Shaping a nanobody against a fungal effector domain

The target was the Crinkler effector protein N-terminal domain-containing protein of Rhizophagus irregularis, and the sequence used may represent one domain of it.

Target sequence: MLGCFVVGKDKVFIIETDRIKTISQLRNSIKVYKKNVFKTFDANQITLWKVDIPVMKKLKINTDTNIAQNFGAVKLKEDFDTIEEYFGTNPTAKHIHVIVYLLLPDTTVSKSK

Starting nanobody (VHH): QVQLQESGGGLVQAGGSLRLSCAASGTIFSINVMGWYRQAPGKERELVASITSSGSTNYADSVKGRFTISRDNAKNTVYLQMNSLKPEDTAVYYCAVLNVIYDYDDPPKDYWGQGTQVTVSS

The two are predicted to dock like this:
Amino acid sequence: MLGCFVVGKDKVFIIETDRIKTISQLRNSIKVYKKNVFKTFDANQITLWKVDIPVMKKLKINTDTNIAQNFGAVKLKEDFDTIEEYFGTNPTAKHIHVIVYLLLPDTTVSKSK
Amino acid sequence: QVQLQESGGGLVQAGGSLRLSCAASGTIFSINVMGWYRQAPGKERELVASITSSGSTNYADSVKGRFTISRDNAKNTVYLQMNSLKPEDTAVYYCAVLNVIYDYDDPPKDYWGQGTQVTVSS
């Protein structure tokens, strides 16, 4: 199972990784589960990062935090990649494994694909 | 509370077909996975097939190309079409409603049916 955290929120949620397979399925499951948070965003505006951080450190993660520098975060790039390829079969219990960023609406900052 | 009712099991000759049905009553969230597991005597329960509310499927390697899972979201019902049955497919088949995603502080319950026997004779 994976611990997941949306930047700017306060709750950790769990993904049962033996019940889904791909990063695309992971992203879509997160969007559906957090639909009130993500209702104005498309799935491609949701960026996922691999981390391995104790749950109690979630308060150190905000919109200004450089998670790549501070926590060695690695972006999940390929939707067809498997969850197992990134996280293996036995992720550390009581850790955050996935950080979820929302991209800003396309107003002042555009994101090239 | 979710209650699951399986039907469609029975005795069939090798090479034959069966269609299992599982109707769920109660509240099912769109993020749940519905599916079929099976357990042969003396073996652990194993995944056969699962389907998300969006229609994404997952199959055990041993049944790929022979079994097809489908879902009717309006009826909260999942079906398993089992073709080209082999004696190795003999097991009790269980319907399940499984949670994929949930709050860390409030883990929900998974739901299992009573099981239906499938027996494939040679």
């Amino acid at each position: 199972m994976l611990g997941c955290f949306v930047v700017g929120k306060d709750k950790v949620f769990i993904i049962e990784t033996d019940r889904i397979k791909t990063i695309s399925q992971l992203r879509n499951s997160i969007k559906v589960y957090k639909k009130n948070v993500f209702k104005t965003f498309d799935a491609n505006q949701i960026t996922l990062w691999k981390v391995d951080i104790p749950v109690m450190k979630k308060l150190k993660i905000n919109t200004d935090t450089n998670i790549a520098q501070n926590f060695g975060a690695v972006k999940l790039k390929e939707d067809f990649d498997t969850i197992e390829e990134y996280f293996g079969t036995n992720p550390t219990a009581k850790h955050i494994h996935v950080i979820v960023y929302l991209l800003l609406p396309d107003t002042t900052v555009s994101k090239s694909k | 509370q979710v209650q699951l009712q399986e039907s469609g099991g029975g005795l069939v000759q090798a090479g034959g077909s069966l269609r299992l049905s599982c109707a769920a009553s109660g509240t099912i969230f769109s993020i749940n996975v519905m599916g079929w597991y099976r357990q042969a005597p003396g073996k652990e329960r194993e995944l056969v097939a699962s389907i998300t509310s969006s229609g994404s499927t997952n199959y055990a390697d041993s049944v790929k190309g022979r079994f097809t899972i489908s879902r009717d979201n309006a009826k909260n019902t999942v079906y398993l079409q089992m073709n080209s049955l082999k004696p190795e497919d003999t097991a009790v088949y269980y319907c399940a409603v499984l949670n994929v995603i949930y709050d860390y502080d409030d883990p929900p319950k998974d739901y299992w049916g009573q099981g239906t026997q499938v027996t494939v004779s040679s």

The site combined strand residues F13, I14 and I15, helical residues including S29, I30, V32 and Y33, and loop residues including V12, E16, R19 and I20. The nanobody met it mainly with CDR3, whose backbone hydrogen-bonded to target V12, I14 and E16. Residues are numbered sequentially along each chain, not by an antibody scheme. All structures and effects described here came from computation, and none was measured in an experiment.

The first mutant carried three swaps in the binder: I to T at position 31 in CDR1, S to A at position 56 in CDR2, and I to L at position 101 in CDR3. I31 had rested against target V32 and Y33, S56 had grazed Q25, and I101 had nestled among F13, I15, I30 and Y33. The mutant was predicted to bind far worse than the start, and no reliable complex emerged. Disturbing two hydrophobic contacts may have been responsible, but no single swap could be blamed.

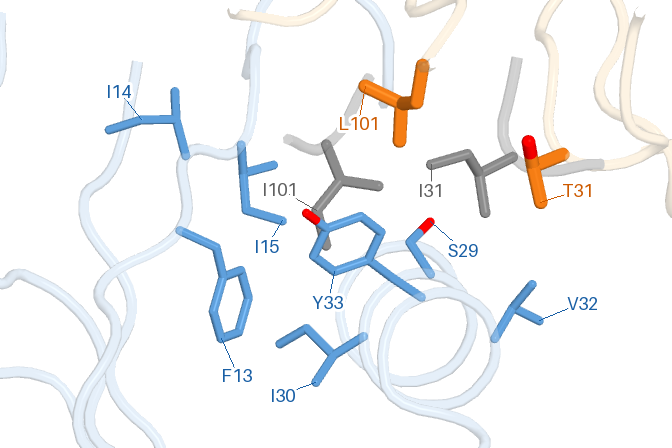
I101L and I31T laid onto the earlier pose near target F13, I15, V32 and Y33, with old side chains gray, new ones orange and target residues blue. The close-ups each come from a single predicted structure, whose polar contacts are dashed; some don't hold up in repeat predictions, and the text doesn't count them.

The next swap was I to T at position 101 alone, at the binder residue lying between target F13 and I15 on the strand and I30 and Y33 on the helix. It was predicted to impair binding severely, leaving the pose uncertain. Threonine is branched like isoleucine but smaller and polar, so it probably underfilled this greasy pocket.

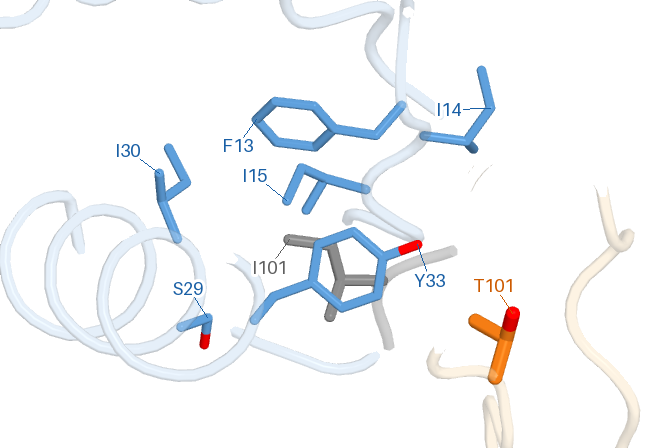
I101T laid onto the earlier pose among target F13, I15, I30 and Y33.

In CDR1 came I to P at position 31, where the isoleucine had leaned on target V32 and Y33. This mutant outperformed the start in silico and became the best design so far. Proline kept those contacts and added S29, which binder I101 now touched too. Its compact, rigid ring may have let the loop settle closer to the helix.

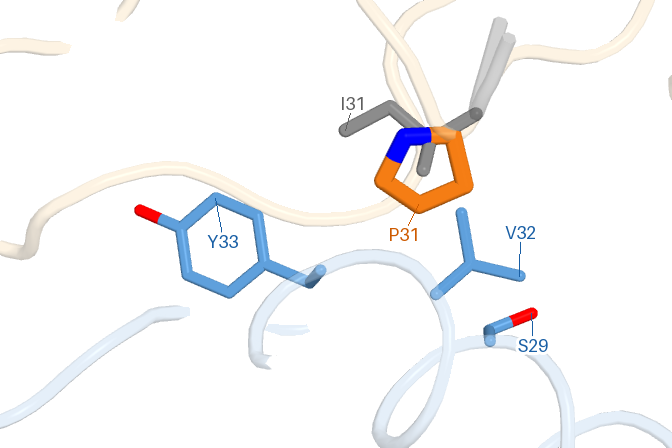
I31P beside target S29, V32 and Y33.

On that background, CDR3 received Y to D at position 102. The tyrosine had paired its backbone with target I14, lain against I14 and E16, and hydrogen-bonded to E16. Predicted binding was far worse, with no dependable pose. Aspartate likely offered too little surface to I14 while bringing a negative charge near E16.

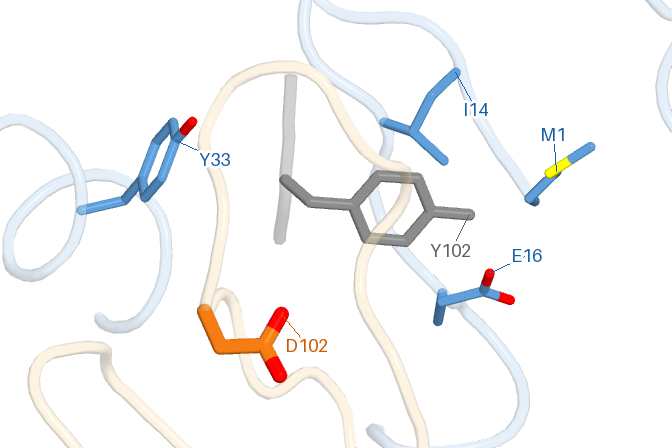
Y102D laid onto the earlier pose near target I14 and E16.

Another mutant had N to P at position 58, a CDR2 residue without lasting contact with the target. It underperformed the best design so far in silico. The proline made no lasting contact either, and binder P31 lost target S29. Local contacts did not explain the result, although proline may have strained the nanobody's backbone.

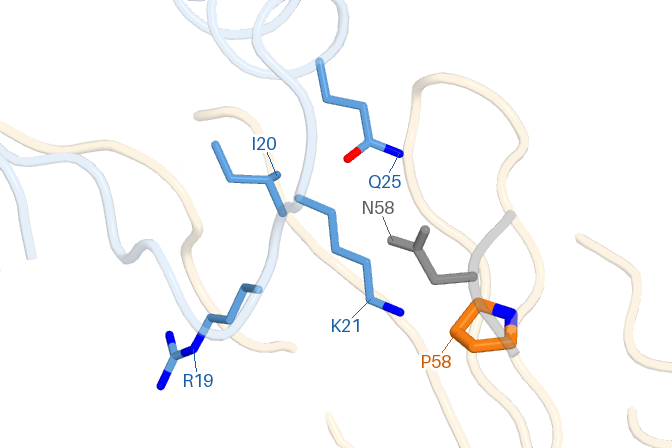
N58P with target R19, I20, K21 and Q25.

The swap I to H at position 101 replaced the binder side chain surrounded by target F13, I15, S29, I30 and Y33. The mutant was predicted to bind much worse and could not be placed with confidence. Histidine supplies a ring, but its polar nitrogens probably found few partners in so hydrophobic a pocket.

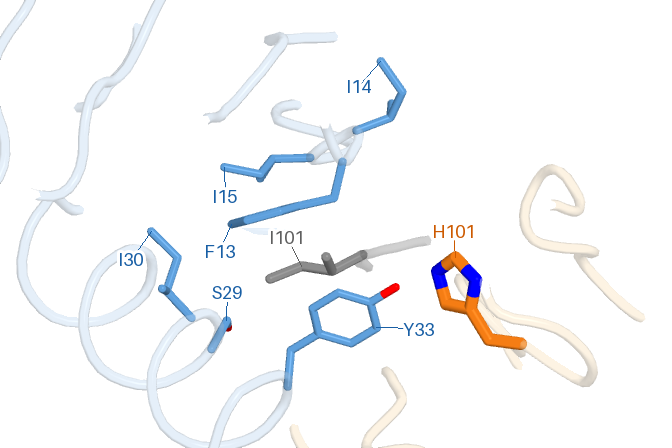
I101H laid onto the earlier pose among target F13, I15, S29, I30 and Y33.

Next was Y to L at position 102, where the binder's tyrosine had covered target I14 and hydrogen-bonded to E16. A large loss of binding was predicted, and the pose became unreliable. Leucine could in principle touch I14 but cannot hydrogen-bond through its side chain, suggesting that hydrophobicity alone was insufficient here.

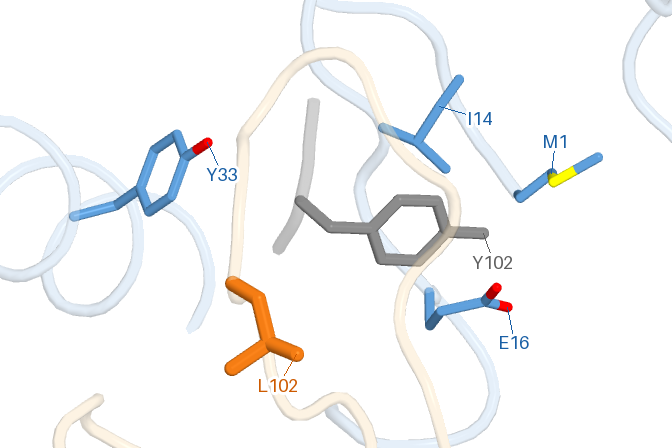
Y102L laid onto the earlier pose near target I14 and E16.

Earlier in CDR3, the swap L to Q at position 98 altered a residue that had lain against target R19. It was predicted to impair binding. Glutamine still touched R19, so the contacts gave no clear explanation. Leucine may simply have suited the hydrocarbon stem of the arginine better.

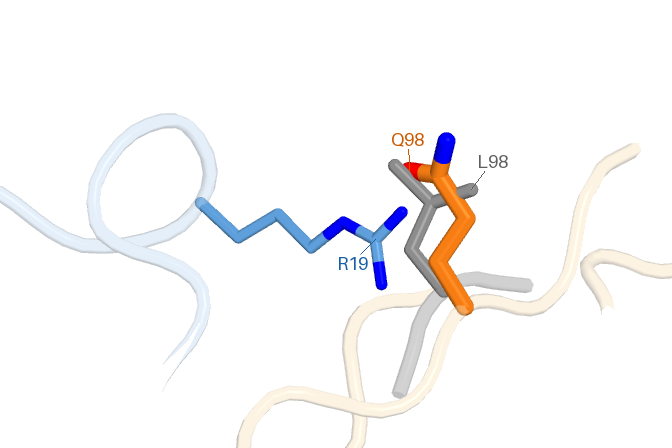
L98Q beside target R19.

With Y to P at position 102, the binder again exchanged the residue that bonded to the backbone of target I14 and to E16. This mutant underperformed badly in silico and gave no trustworthy complex. Proline lacks a backbone amide hydrogen, so it likely disrupted the pairing with the strand, besides offering nothing to E16.

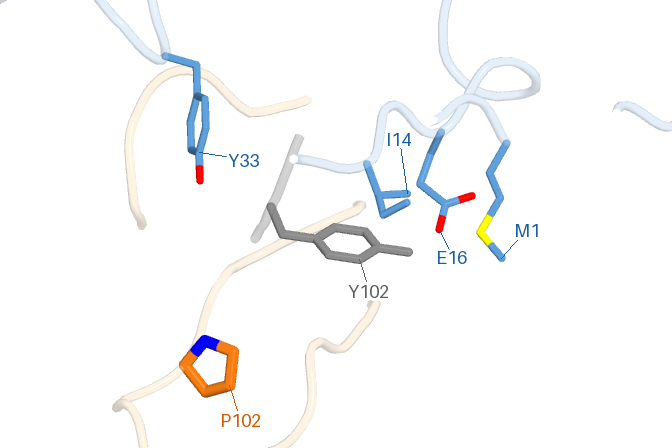
Y102P laid onto the earlier pose near target I14 and E16.

Then came Y to R at position 102, replacing the same tyrosine and its contacts with target I14 and E16. The mutant was predicted to bind better and became the best design so far. Arginine preserved the backbone bond and side-chain contact with I14 and formed a salt bridge with E16, while binder Y104 gained target V55. Like tyrosine, arginine can lie across I14 and present a hydrogen-bond donor at its tip, and its positive charge probably suited the glutamate better.

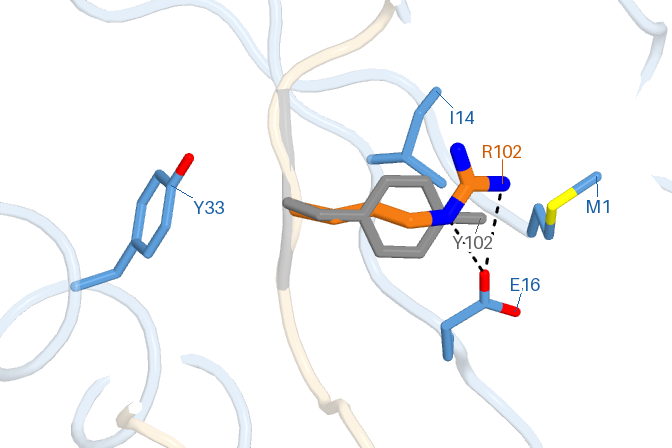
Y102R near target I14 and E16.

The following swap, R to N at position 102, exchanged the arginine that spanned target I14 and bridged to E16. It was predicted to impair binding greatly, and no convincing pose remained. Asparagine can donate hydrogen bonds but was probably too short to serve both neighbors. Reach and a donor group together seemed to distinguish tyrosine and arginine from the other residues tried here.

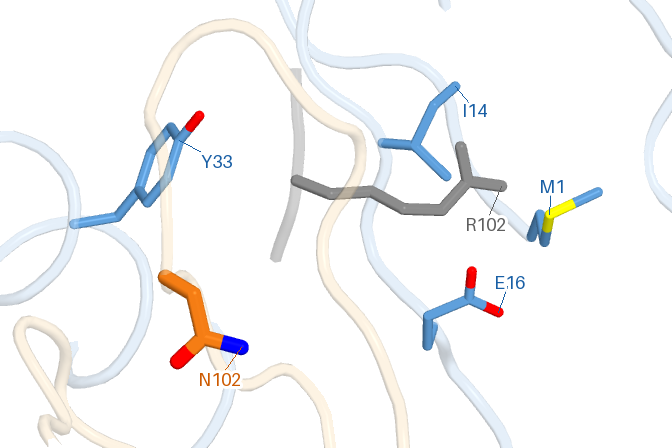
R102N laid onto the earlier pose near target I14 and E16.

Further along CDR3 came Y to S at position 104. This tyrosine had made a backbone hydrogen bond with target V12 and covered V12, I14 and V55. The mutant was predicted to bind far worse, with its placement unresolved. Serine could still offer the backbone bond, so the loss of the broad ring over this hydrophobic patch was the likely cause.

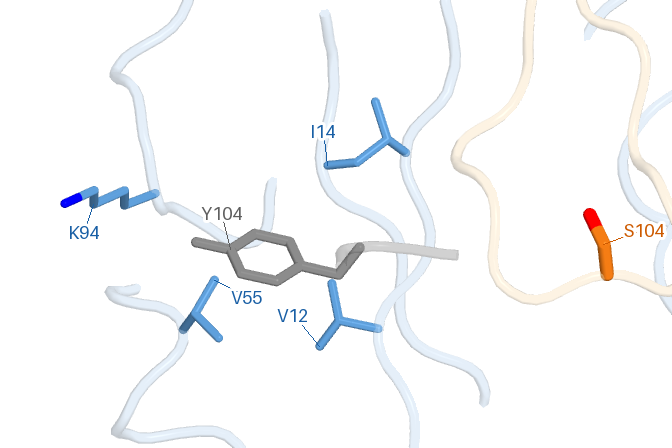
Y104S laid onto the earlier pose near target V12, I14 and V55.

One mutant combined P to Q at position 31, N to G at position 99, and Y to L at position 104. In the binder, P31 had touched target S29, V32 and Y33, N99 had made a backbone hydrogen bond to R19, and Y104 had covered V12, I14 and V55. The combination underperformed by a wide margin in silico. Q31 only brushed V32 and Y33, G99 kept the bond to R19, and L104 held V12 and I14 but lost V55. Thinner hydrophobic contact and a floppier loop may both have contributed, but the effects could not be separated.

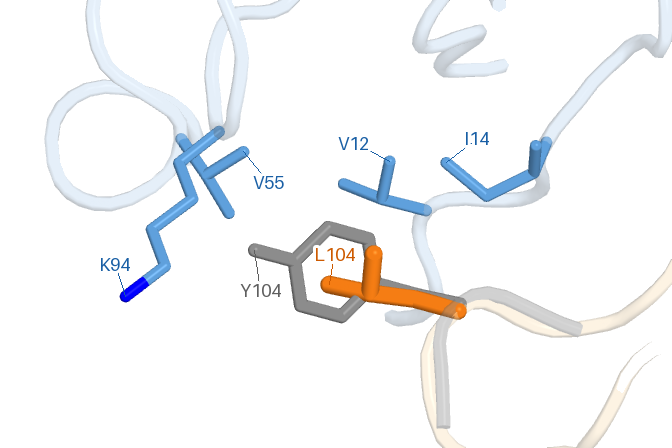
Y104L near target V12, I14 and V55.

Another combined S to G at position 54 in CDR2, N to P at position 99, and I to F at position 101. Binder S54 had grazed target N28, N99 had bonded through its backbone to R19, and I101 had occupied the pocket between strand and helix. Together they were predicted to improve binding, and all three were carried forward. G54 grazed Q25, P99 retained the bond to R19, and F101 kept the pocket contacts while also reaching L26. Binder V100 gained R19, whereas P31 lost target Y33, S56 lost Q25, and D103 lost its backbone bond to Y33. Phenylalanine may have filled the pocket more fully and proline may have steadied CDR3, but no swap was tested alone.

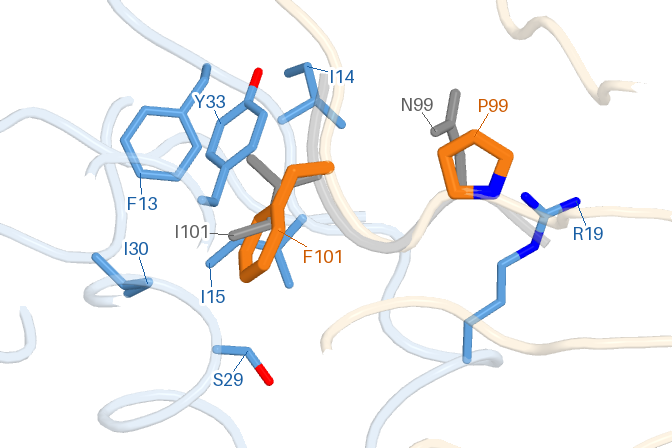
I101F and N99P with target F13, I15, R19, I30 and Y33.

The swap P to I at position 31 restored the binder's original residue, at a point where proline touched only target S29 and V32. This mutant outperformed its parent in silico and was kept. Isoleucine touched S29, V32 and Y33, and binder I28 also gained target Y33. Proline had been favored earlier, so the preference apparently depended on context. With F101 and its companion swaps present, the longer side chain may have been needed to reach Y33.

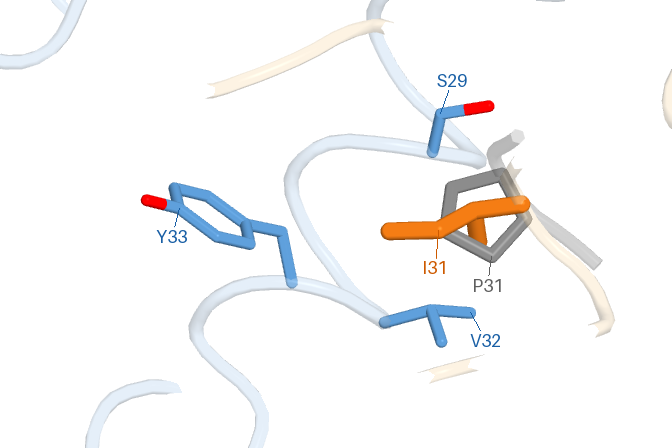
P31I beside target S29, V32 and Y33.

The swap D to E at position 110 lengthened a CDR3 residue that had formed a salt bridge with target R19. The mutant was predicted to bind worse. Glutamate made only glancing contact with R19, suggesting that the extra methylene misplaced an otherwise suitable charge.

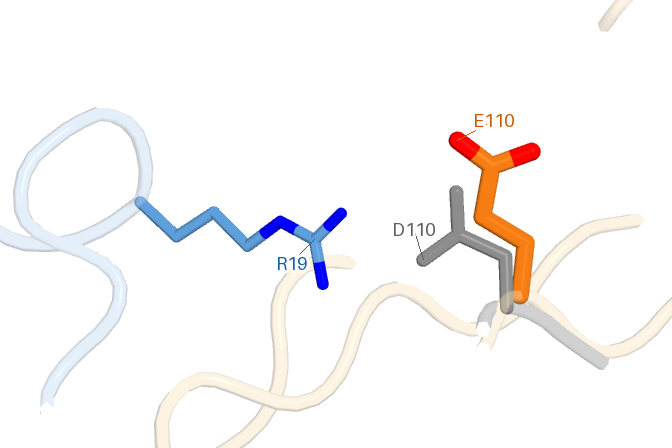
D110E beside target R19.

The best design overall carried S to G at position 54, N to P at position 99, I to F at position 101, and Y to R at position 102, with isoleucine back at position 31. It was predicted to bind far better than the start, with a confidently modelled interface.

Final nanobody: QVQLQESGGGLVQAGGSLRLSCAASGTIFSINVMGWYRQAPGKERELVASITSGGSTNYADSVKGRFTISRDNAKNTVYLQMNSLKPEDTAVYYCAVLPVFRDYDDPPKDYWGQGTQVTVSS

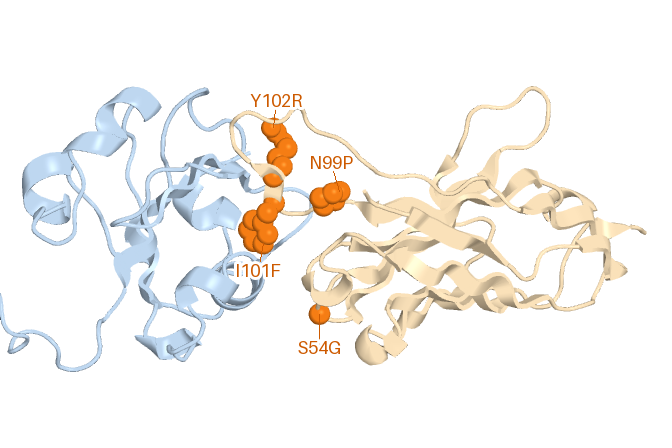
The final complex, with the target pale blue, the binder pale orange and side chains differing from the start as orange spheres.

The predictions favored a CDR3 whose positions 100, 102 and 104 paired through the backbone with target E16, I14 and V12. Binder position 101 called for a sizeable nonpolar side chain, isoleucine or, in the best combination, phenylalanine. Position 102 needed a long hydrogen-bond donor for E16, preferably arginine, and position 104 did best with tyrosine over V12, I14 and V55. Around target R19, leucine at 98 and aspartate at 110 were preferred, while a nonpolar residue at 31 suited V32 and Y33. The predictions argued against polar residues at 101, short, acidic or purely nonpolar residues at 102, a small residue at 104, and proline at 58.